# A minibinder against a kinesin light chain

Our target is a kinesin light chain from Rotaria, possibly a single domain of it: MGKYPEALSFLEKALEMRKKTLPSNHTAIAASYNDIGLVYNNMDEYSKALSFHKKATEIREVILPANHPELATSYNNIGEVYTKMEKYSRALSYFEQALEIRKKILPSDHPDLAESYNNIGETYDEMGEYSMALSFYERTVEIGQSSLPPNHPRLQEYKRNIESVRKKL

Our starting point is this 81-residue minibinder: MKNSEEFIKKLVEFLKEYLKERGIEVYIKREEDGDDPYLALYAKKGELRYEDVFKALSAFAEEFGVDLKEVRRVNPEIIRR

This is the structural model for those sequences.
Amino acid sequence: MGKYPEALSFLEKALEMRKKTLPSNHTAIAASYNDIGLVYNNMDEYSKALSFHKKATEIREVILPANHPELATSYNNIGEVYTKMEKYSRALSYFEQALEIRKKILPSDHPDLAESYNNIGETYDEMGEYSMALSFYERTVEIGQSSLPPNHPRLQEYKRNIESVRKKL
Amino acid sequence: MKNSEEFIKKLVEFLKEYLKERGIEVYIKREEDGDDPYLALYAKKGELRYEDVFKALSAFAEEFGVDLKEVRRVNPEIIRR
């Protein structure tokens, strides 16, 4: 158990200062909402986590282009909350939205693309959709091998995911 | 005017026609209870994938001059059986 109440107090004070000095639709305010949402998710306060991530998303949707990395991050963060709630079908929808944006703006071998493919693969895995999970895990390893050092902990995780799901087929 | 009844009706009609032209027939239901309203899509014929849905949403946004970010707010969800 980390020091989540202390982190939350600090982040709420930072948000309060930003609201006093910045326009309401400012990137710094969206970042504050996002960070608060992350803390609430780690505290297993899912309703609050969703509320704050949606506030960040609403600001970003007003001020950013439709295919922007921060929008993909917002959708990914919402998907992660739904994953912890075991609402895998909803999580999948948000992870697929993040992937759709990232495919349009990132190089084909970017580590964030591998992350998106992995999140989708893990979600299908949790849903018992093992053939779909394998397909996404294979894409994940392909990208991870092109973009990460051979001993990188993330690449090793990706390889374990393929091995695990193959046993379930 | 976010996710108005008329907007949703137009979008649902467009999605059905767009997907049908590509061999995919869907039943679409708007779900409003719970924490996050969404547009549930059920494949009745053909294989429905998120790539198909997002292409259809982009086509709707382009054809009707609507911001793609507003269209995404319908929160499409493919329901598998």
């Amino acid at each position: 158990m980390g020091k989540y109440p202390e982190a939350l107090s600090f982040l709420e004070k930072a948000l309060e200062m930003r609201k006093k000095t910045l326009p309401s639709n400012h990137t710094a305010i969206a970042a504050s909402y996002n960070d608060i949402g992350l803390v609430y998710n780690n505290m297993d306060e899912y309703s609050k986590a969703l509320s704050f991530h949606k506030k960040a998303t609403e600001i970003r949707e007003v001020i950013l282009p439709a295919n922007h990395p921060e929008l993909a991050t917002s959708y990914n963060n919402i998907g992660e909350v739904y994953t912890k709630m075991e609402k895998y079908s909803r999580a999948l929808s948000y992870f697929e939205q993040a992937l759709e944006i990232r495919k349009k703006i990132l190089p084909s071998d970017h580590p964030d693309l591998a992350e998106s493919y992995n999140n989708i693969g893990e979600t299908y895995d949790e849903m018992g959709e093992y053939s779909m999970a394998l397909s996404f895990y294979e894409r994940t390893v392909e990208i991870g091998q092109s973009s990460l050092p051979p001993n990188h902990p993330r690449l090793q995780e990706y390889k374990r995911n393929i091995e695990s799901v193959r046993k379930k087929l | 005017m976010k996710n108005s009844e008329e907007f949703i009706k137009k979008l649902v009609e467009f999605l059905k026609e767009y997907l049908k032209e590509r061999g995919i027939e869907v039943y679409i239901k708007r779900e409003e209870d719970g924490d996050d309203p969404y547009l549930a899509l059920y494949a009745k014929k053909g294989e429905l994938r998120y790539e198909d849905v997002f292409k259809a949403l982009s086509a709707f946004a382009e054809e009707f001059g609507v911001d793609l970010k507003e269209v995404r707010r319908v929160n499409p969800e493919i329901i598998r059986r």

Every structure and outcome you will see is a model prediction, and experiments might tell a different story.

The site is mostly helical. On the target, Ser89, Arg90, Ser93 and Tyr94 lie near its middle, with Lys54 to one side and Glu96, Gln97 and Glu100 further along the helix. Glu61 leads into a loop running from Leu64 to Asn67. The binder meets this surface with aromatic residues from helix 2, basic residues from helix 3, and several loop and strand residues.

We compare each design with the parent, the best design up to that point, and a design that beats the parent takes its place.

## Helix 3 and the binder's loops

We begin with K69R, V74L and R80K. The binder's Lys69 hydrogen-bonds to the backbone of target Glu61 and Leu64, Val74 has no lasting contact, and Arg80 hydrogen-bonds to target Tyr124. Predicted affinity decreases sharply. The binder shifts, and Arg69 only grazes the target. Lys80 pairs with target Glu129, while Leu74 still makes no lasting contact. Losing the backbone bonds may matter, but we cannot tell which change moves the binder.

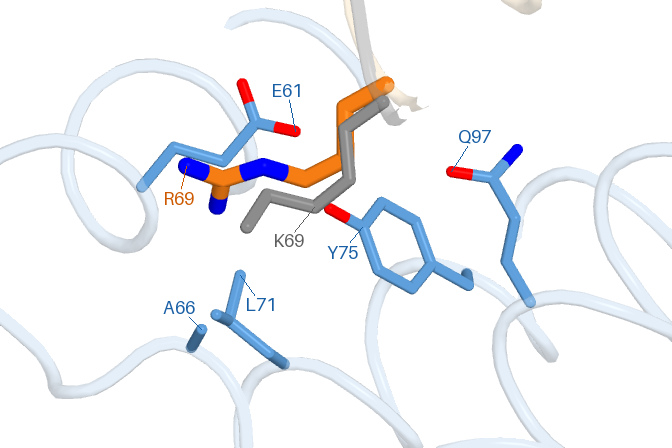
K69R near target Glu61, Ala66 and Tyr75, with the old binder laid onto the new pose; in close-ups the old side chain is gray, the new one orange and target residues blue. Each close-up shows one of several predicted models, with close polar atoms joined by dashes; only those that persist from model to model count as bonds in the text.

From the same parent, take R72V with R80K. The binder's Arg72 hydrogen-bonds to target Asn67 and the Ala66 backbone, and lies against Tyr75, Gln97 and Ile101. Arg80 has its bond to target Tyr124. This pair is predicted to destabilize the complex severely, and the binder can no longer be placed reliably. Valine has neither arginine's reach nor its side-chain hydrogen-bond donors, a plausible cause, though it is not tested alone.

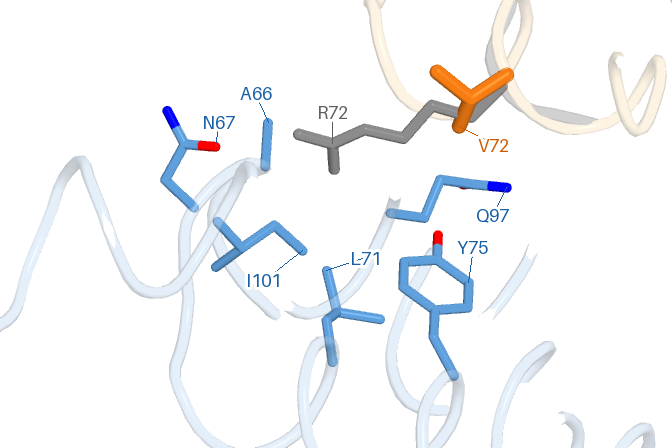
R72V laid onto the earlier design's pose, among target Ala66, Asn67, Tyr75, Gln97 and Ile101.

Next come V26I, N75D and I79K. In the binder, Val26 makes no consistent contact, Asn75 hydrogen-bonds to target Tyr94, and Ile79 just brushes target Ser89. We see a large decrease in predicted affinity, again with no trustworthy pose. Aspartate keeps asparagine's shape but adds a negative charge, which may not suit this spot. The other changes could also contribute.

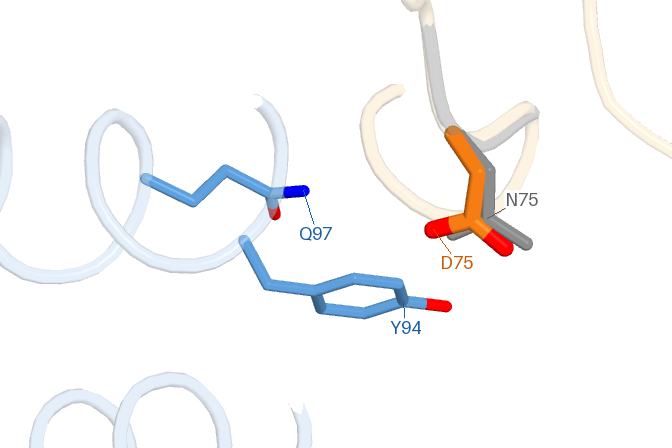
N75D laid onto the earlier design's pose, beside target Tyr94 and Gln97.

Now consider D35Q and F54N. The binder's Asp35 hydrogen-bonds through its backbone to target Lys54, and its Phe54 rests on target Glu96, Gln97 and Glu100. Together the changes are predicted to destabilize the complex greatly, leaving the binding mode uncertain. Removing a broad ring and a negative charge near a lysine could both be costly.

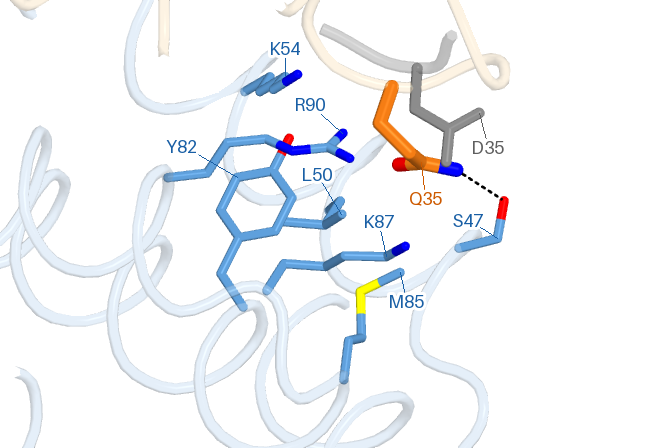
D35Q with target Lys54, Tyr82, Lys87 and Arg90 around it.

## Around the target's Glu61 and Arg90

Here we combine K69R, N75K and R80K. Recall that the binder's Lys69 holds the backbone of target Glu61 and Leu64, while Asn75 and Arg80 bond to target Tyr94 and Tyr124. Predicted affinity increases, and this becomes the parent.

Lys75 forms a salt bridge with target Glu61 and lies along Tyr94, a natural fit for a long chain with a positive tip. Arg69 bonds to the backbone of target Val62 and Leu64, and Lys80 only skims Glu129. Notice that K69R and R80K also appeared in our first design. The contrast points to N75K, to leaving Val74 alone, or to both.

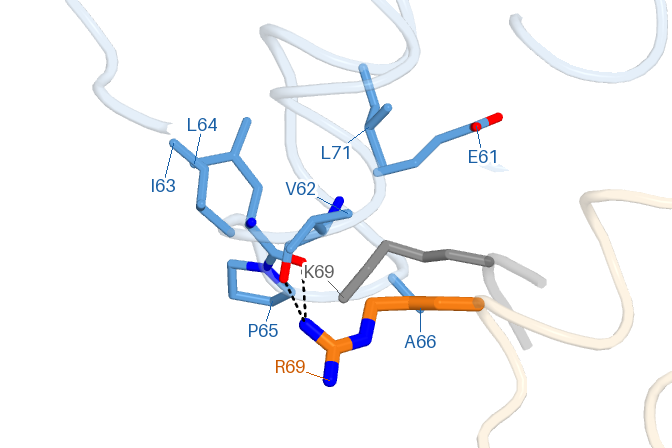
K69R beside the target segment from Glu61 to Ala66.

On this parent we try R69H, R72K and E77F. Both binder arginines hydrogen-bond to the target's Val62 to Asn67 stretch, and Glu77 bonds to target Ser89 and pairs with Arg90. The result is a decrease in predicted affinity. The pose moves: His69 touches target Glu61 and Ala66 without those hydrogen bonds, Lys72 hardly reaches Gln97, and Phe77 offers only a backbone bond to Ser93. Loosening the hold on the target loop is a likely contributor.

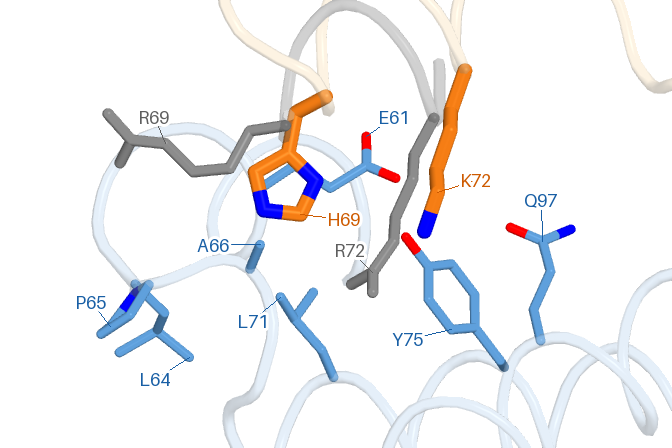
R69H and R72K with target Glu61, Leu64, Ala66 and Gln97.

K75D is a single change, at the binder lysine that pairs with target Glu61 and leans on Tyr94. Predicted affinity decreases steeply, and no dependable pose emerges. We can infer that aspartate trades attraction to Glu61 for repulsion, and is too short to cover the tyrosine. That also fits the earlier design containing N75D.

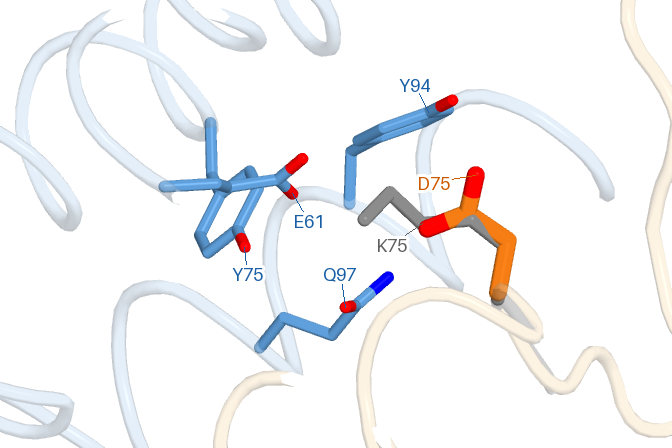
K75D laid onto the earlier design's pose, near target Glu61, Tyr75 and Tyr94.

What about E77V? The binder's Glu77 has a hydrogen bond to target Ser89, a salt bridge with Arg90 and contact with Ser93. The change is predicted to stabilize the complex, so we carry it forward. Val77 sits against target Ser89 and Ser93, while Arg90 gains a salt bridge from binder Asp33 and a hydrogen bond from the Asp36 backbone. Valine suits a strand, and removing the glutamate may free Arg90 to engage that acidic loop.

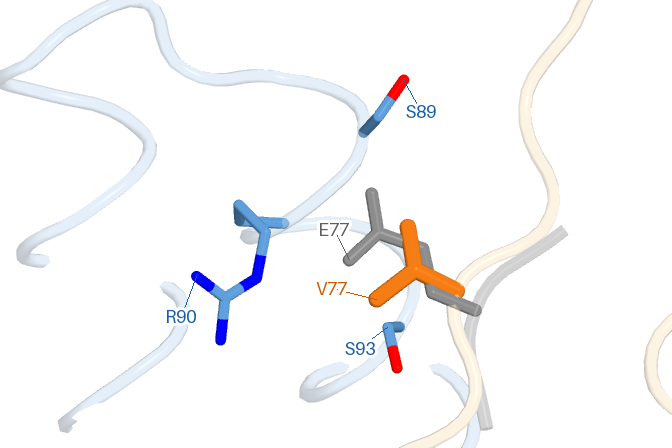
E77V against target Ser89, Arg90 and Ser93.

We turn to D36E, E51A and R69H. The binder's Asp36 bridges target Lys54 and Arg90 and hydrogen-bonds to Tyr82 and Tyr94. Glu51 has no regular partner, and Arg69 holds the backbone of target Val62 and Leu64. Predicted affinity is essentially unchanged, and the parent stays.

Glu36 keeps both salt bridges and the Tyr94 bond, and Ala51 remains out of contact. This time His69 does bond to the target backbone, at Glu61 and Leu64. Binder Asp35 gains a bridge to target Lys87 as Lys75 loses its bridge to Glu61, so gains and losses may cancel.

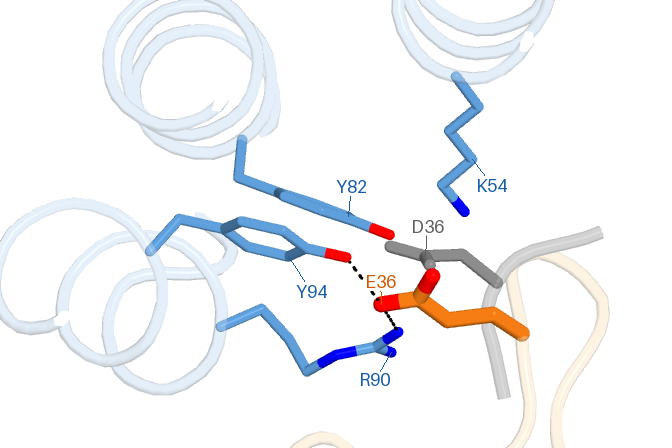
D36E among target Lys54, Tyr82, Arg90 and Tyr94.

## Helix 2 and strand 3

Our next design carries L57Y and S58E. The binder's Leu57 has no persistent contact, and Ser58 only just reaches target Lys104. Predicted affinity increases, giving us a new parent. Binder Glu58 forms a salt bridge with target Lys104, despite the like charge of target Glu100 nearby, and binder Lys75 gains a hydrogen bond to target Tyr75. The salt bridge is the simplest explanation, but Tyr57, though it has no persistent contact either, could help indirectly.

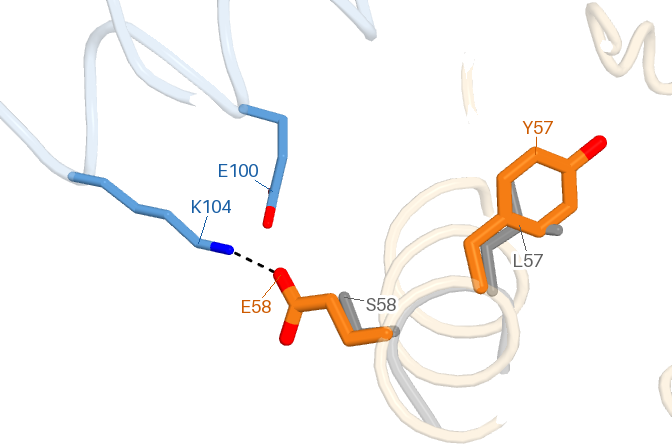
S58E and L57Y, with target Glu100 and Lys104.

Now take P76A, V77E and K80R. The binder's Pro76 makes a backbone hydrogen bond to target Ser93, Val77 rests against Ser89 and Arg90, and Lys80 grazes Glu129 and Met132. These changes are predicted to destabilize the complex substantially. Locally things look reasonable: Ala76 keeps the backbone bond, Glu77 pairs with target Arg90, and Arg80 bonds to Tyr124. But binder Asp36 loses its bonds to target Arg90 and Tyr82. Competition for Arg90 may be responsible, as may the loss of proline's rigidity.

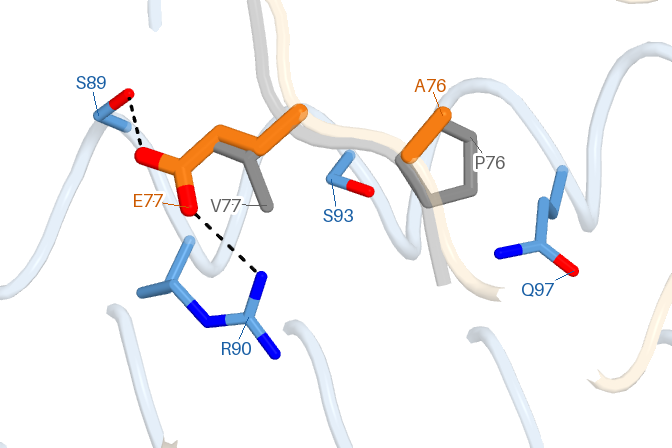
V77E and P76A beside target Ser89, Arg90 and Ser93.

F54Y adds a hydroxyl to the binder ring that lies across target Glu96, Gln97 and Glu100. Predicted affinity decreases. Tyr54 touches the same residues, so the contacts do not explain the loss. Perhaps the hydroxyl gives up water without finding a partner.

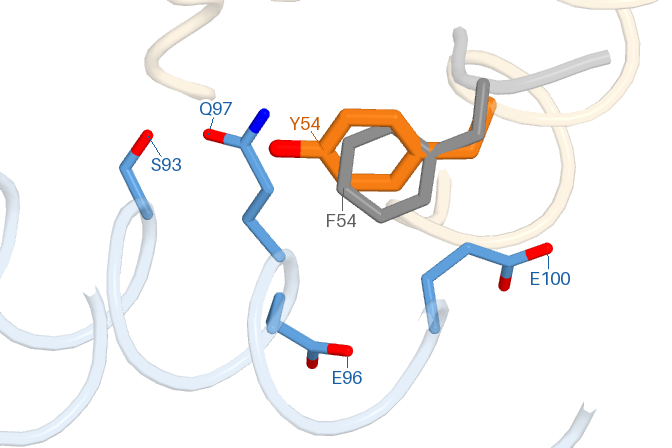
F54Y over target Glu96, Gln97 and Glu100.

With P76D we change only the binder proline whose backbone bonds to target Ser93. A large decrease in predicted affinity follows. Asp76 gains a salt bridge with target Arg90 and a hydrogen bond to Tyr94, yet binder Asp36 loses its Arg90 bridge, its Tyr82 bond and its packing against Lys54. An added acid again appears to displace a better-connected one, and the strand may also miss proline's constraint.

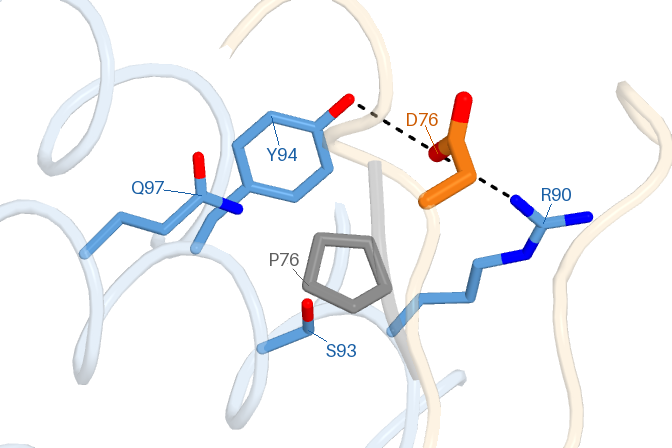
P76D near target Arg90, Ser93 and Tyr94.

## The target's Glu100 patch and Ala66 loop

Consider F54H, E58Y and R73T together. The binder's Phe54 covers the patch around target Glu100, its Glu58 pairs with target Lys104, and its Arg73 lightly touches target Glu58, Glu61 and Val62. The combination is predicted to destabilize the complex heavily, and the binder's position becomes unclear. It removes a nonpolar ring, a salt bridge and a positive charge near target acids all at once, so we cannot divide the cost.

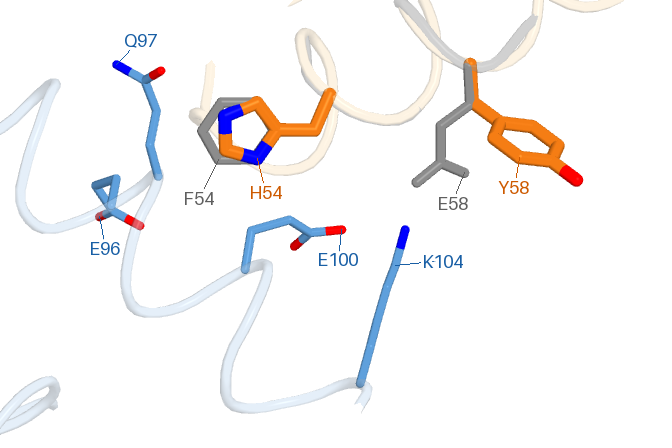
F54H and E58Y laid onto the earlier design's pose, with target Glu96, Gln97, Glu100 and Lys104.

Here is F54N by itself, replacing the ring that spans target Glu96, Gln97 and Glu100. It brings a decrease in predicted affinity. Asn54 hydrogen-bonds to target Glu100 but no longer covers Glu96 or Gln97. Taken with the tyrosine result, this suggests the position prefers a broad, wholly nonpolar side chain against the carbon portions of these polar residues.

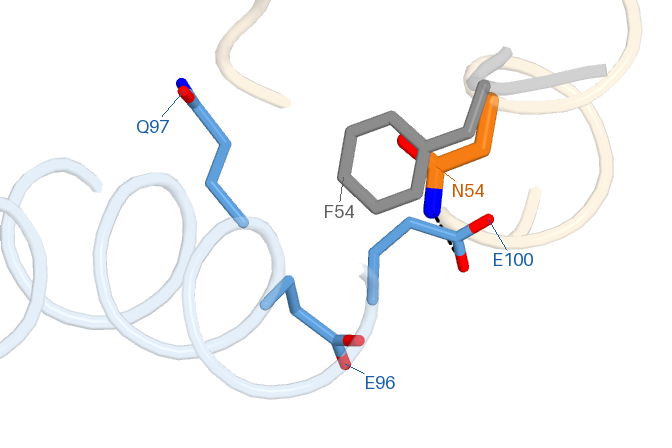
F54N beside target Glu96, Gln97 and Glu100.

R69W replaces the binder arginine that bonds to the backbone of target Val62 and Leu64 and touches Ala66. Predicted affinity decreases here too. Trp69 lies against target Glu61 and Val62 without those hydrogen bonds. Lysine, arginine and histidine can each make such bonds in some designs, and bulk alone seems a poor substitute.

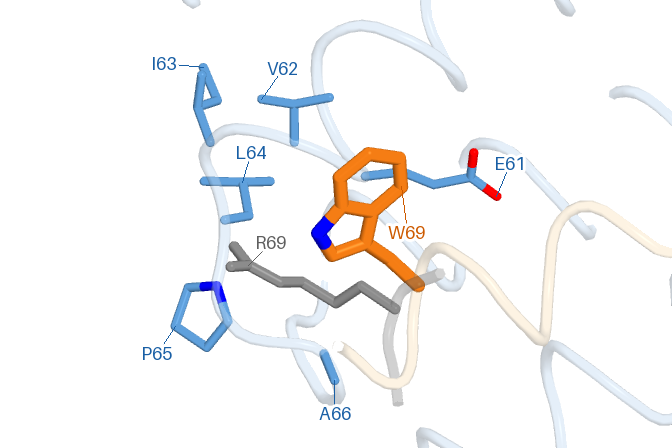
R69W along the target segment from Glu61 to Ala66.

## The whole interface

The best design overall is the one that added L57Y and S58E: MKNSEEFIKKLVEFLKEYLKERGIEVYIKREEDGDDPYLALYAKKGELRYEDVFKAYEAFAEEFGVDLREVRRVKPVIIKR

It also carries K69R, N75K, E77V and R80K. Its predicted affinity is far above that of the starting design, and its interface is modelled with confidence.

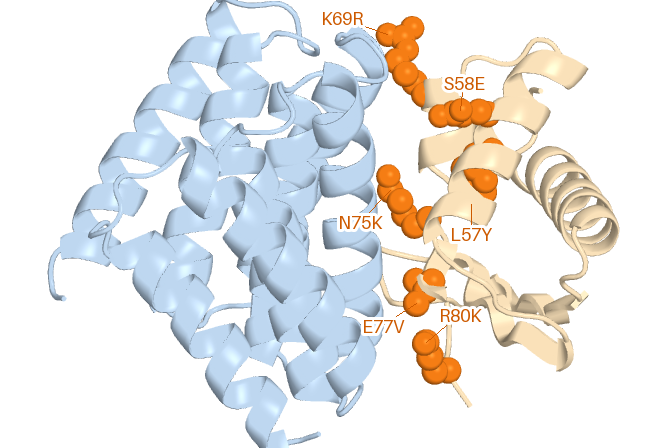
The whole final complex, with the target pale blue, the binder pale orange and side chains that differ from the start as orange spheres.

So what does this target want? Around its Glu61 and the following loop, the predictions favor long, basic side chains: binder Lys75 between target Glu61 and Tyr94, and binder Arg69 and Arg72 donating hydrogen bonds to the target backbone. They disfavor aspartate at binder position 75 and tryptophan at 69.

Around the target's Lys54 and Arg90, they favor an acid at binder position 36, supported by Asp33. Next to these, keep the binder's Pro76 and a compact, nonpolar Val77, and avoid acids there that could compete for Arg90.

Along the target helix from Leu92 to Lys104, the favored design lays down the rings of Tyr50 and Phe54, with its Glu58, tested only alongside Tyr57, reaching target Lys104. Avoid polar replacements for Phe54. Throughout, the predictions favor a new salt bridge or hydrogen bond only when it is worth more than the contacts it displaces.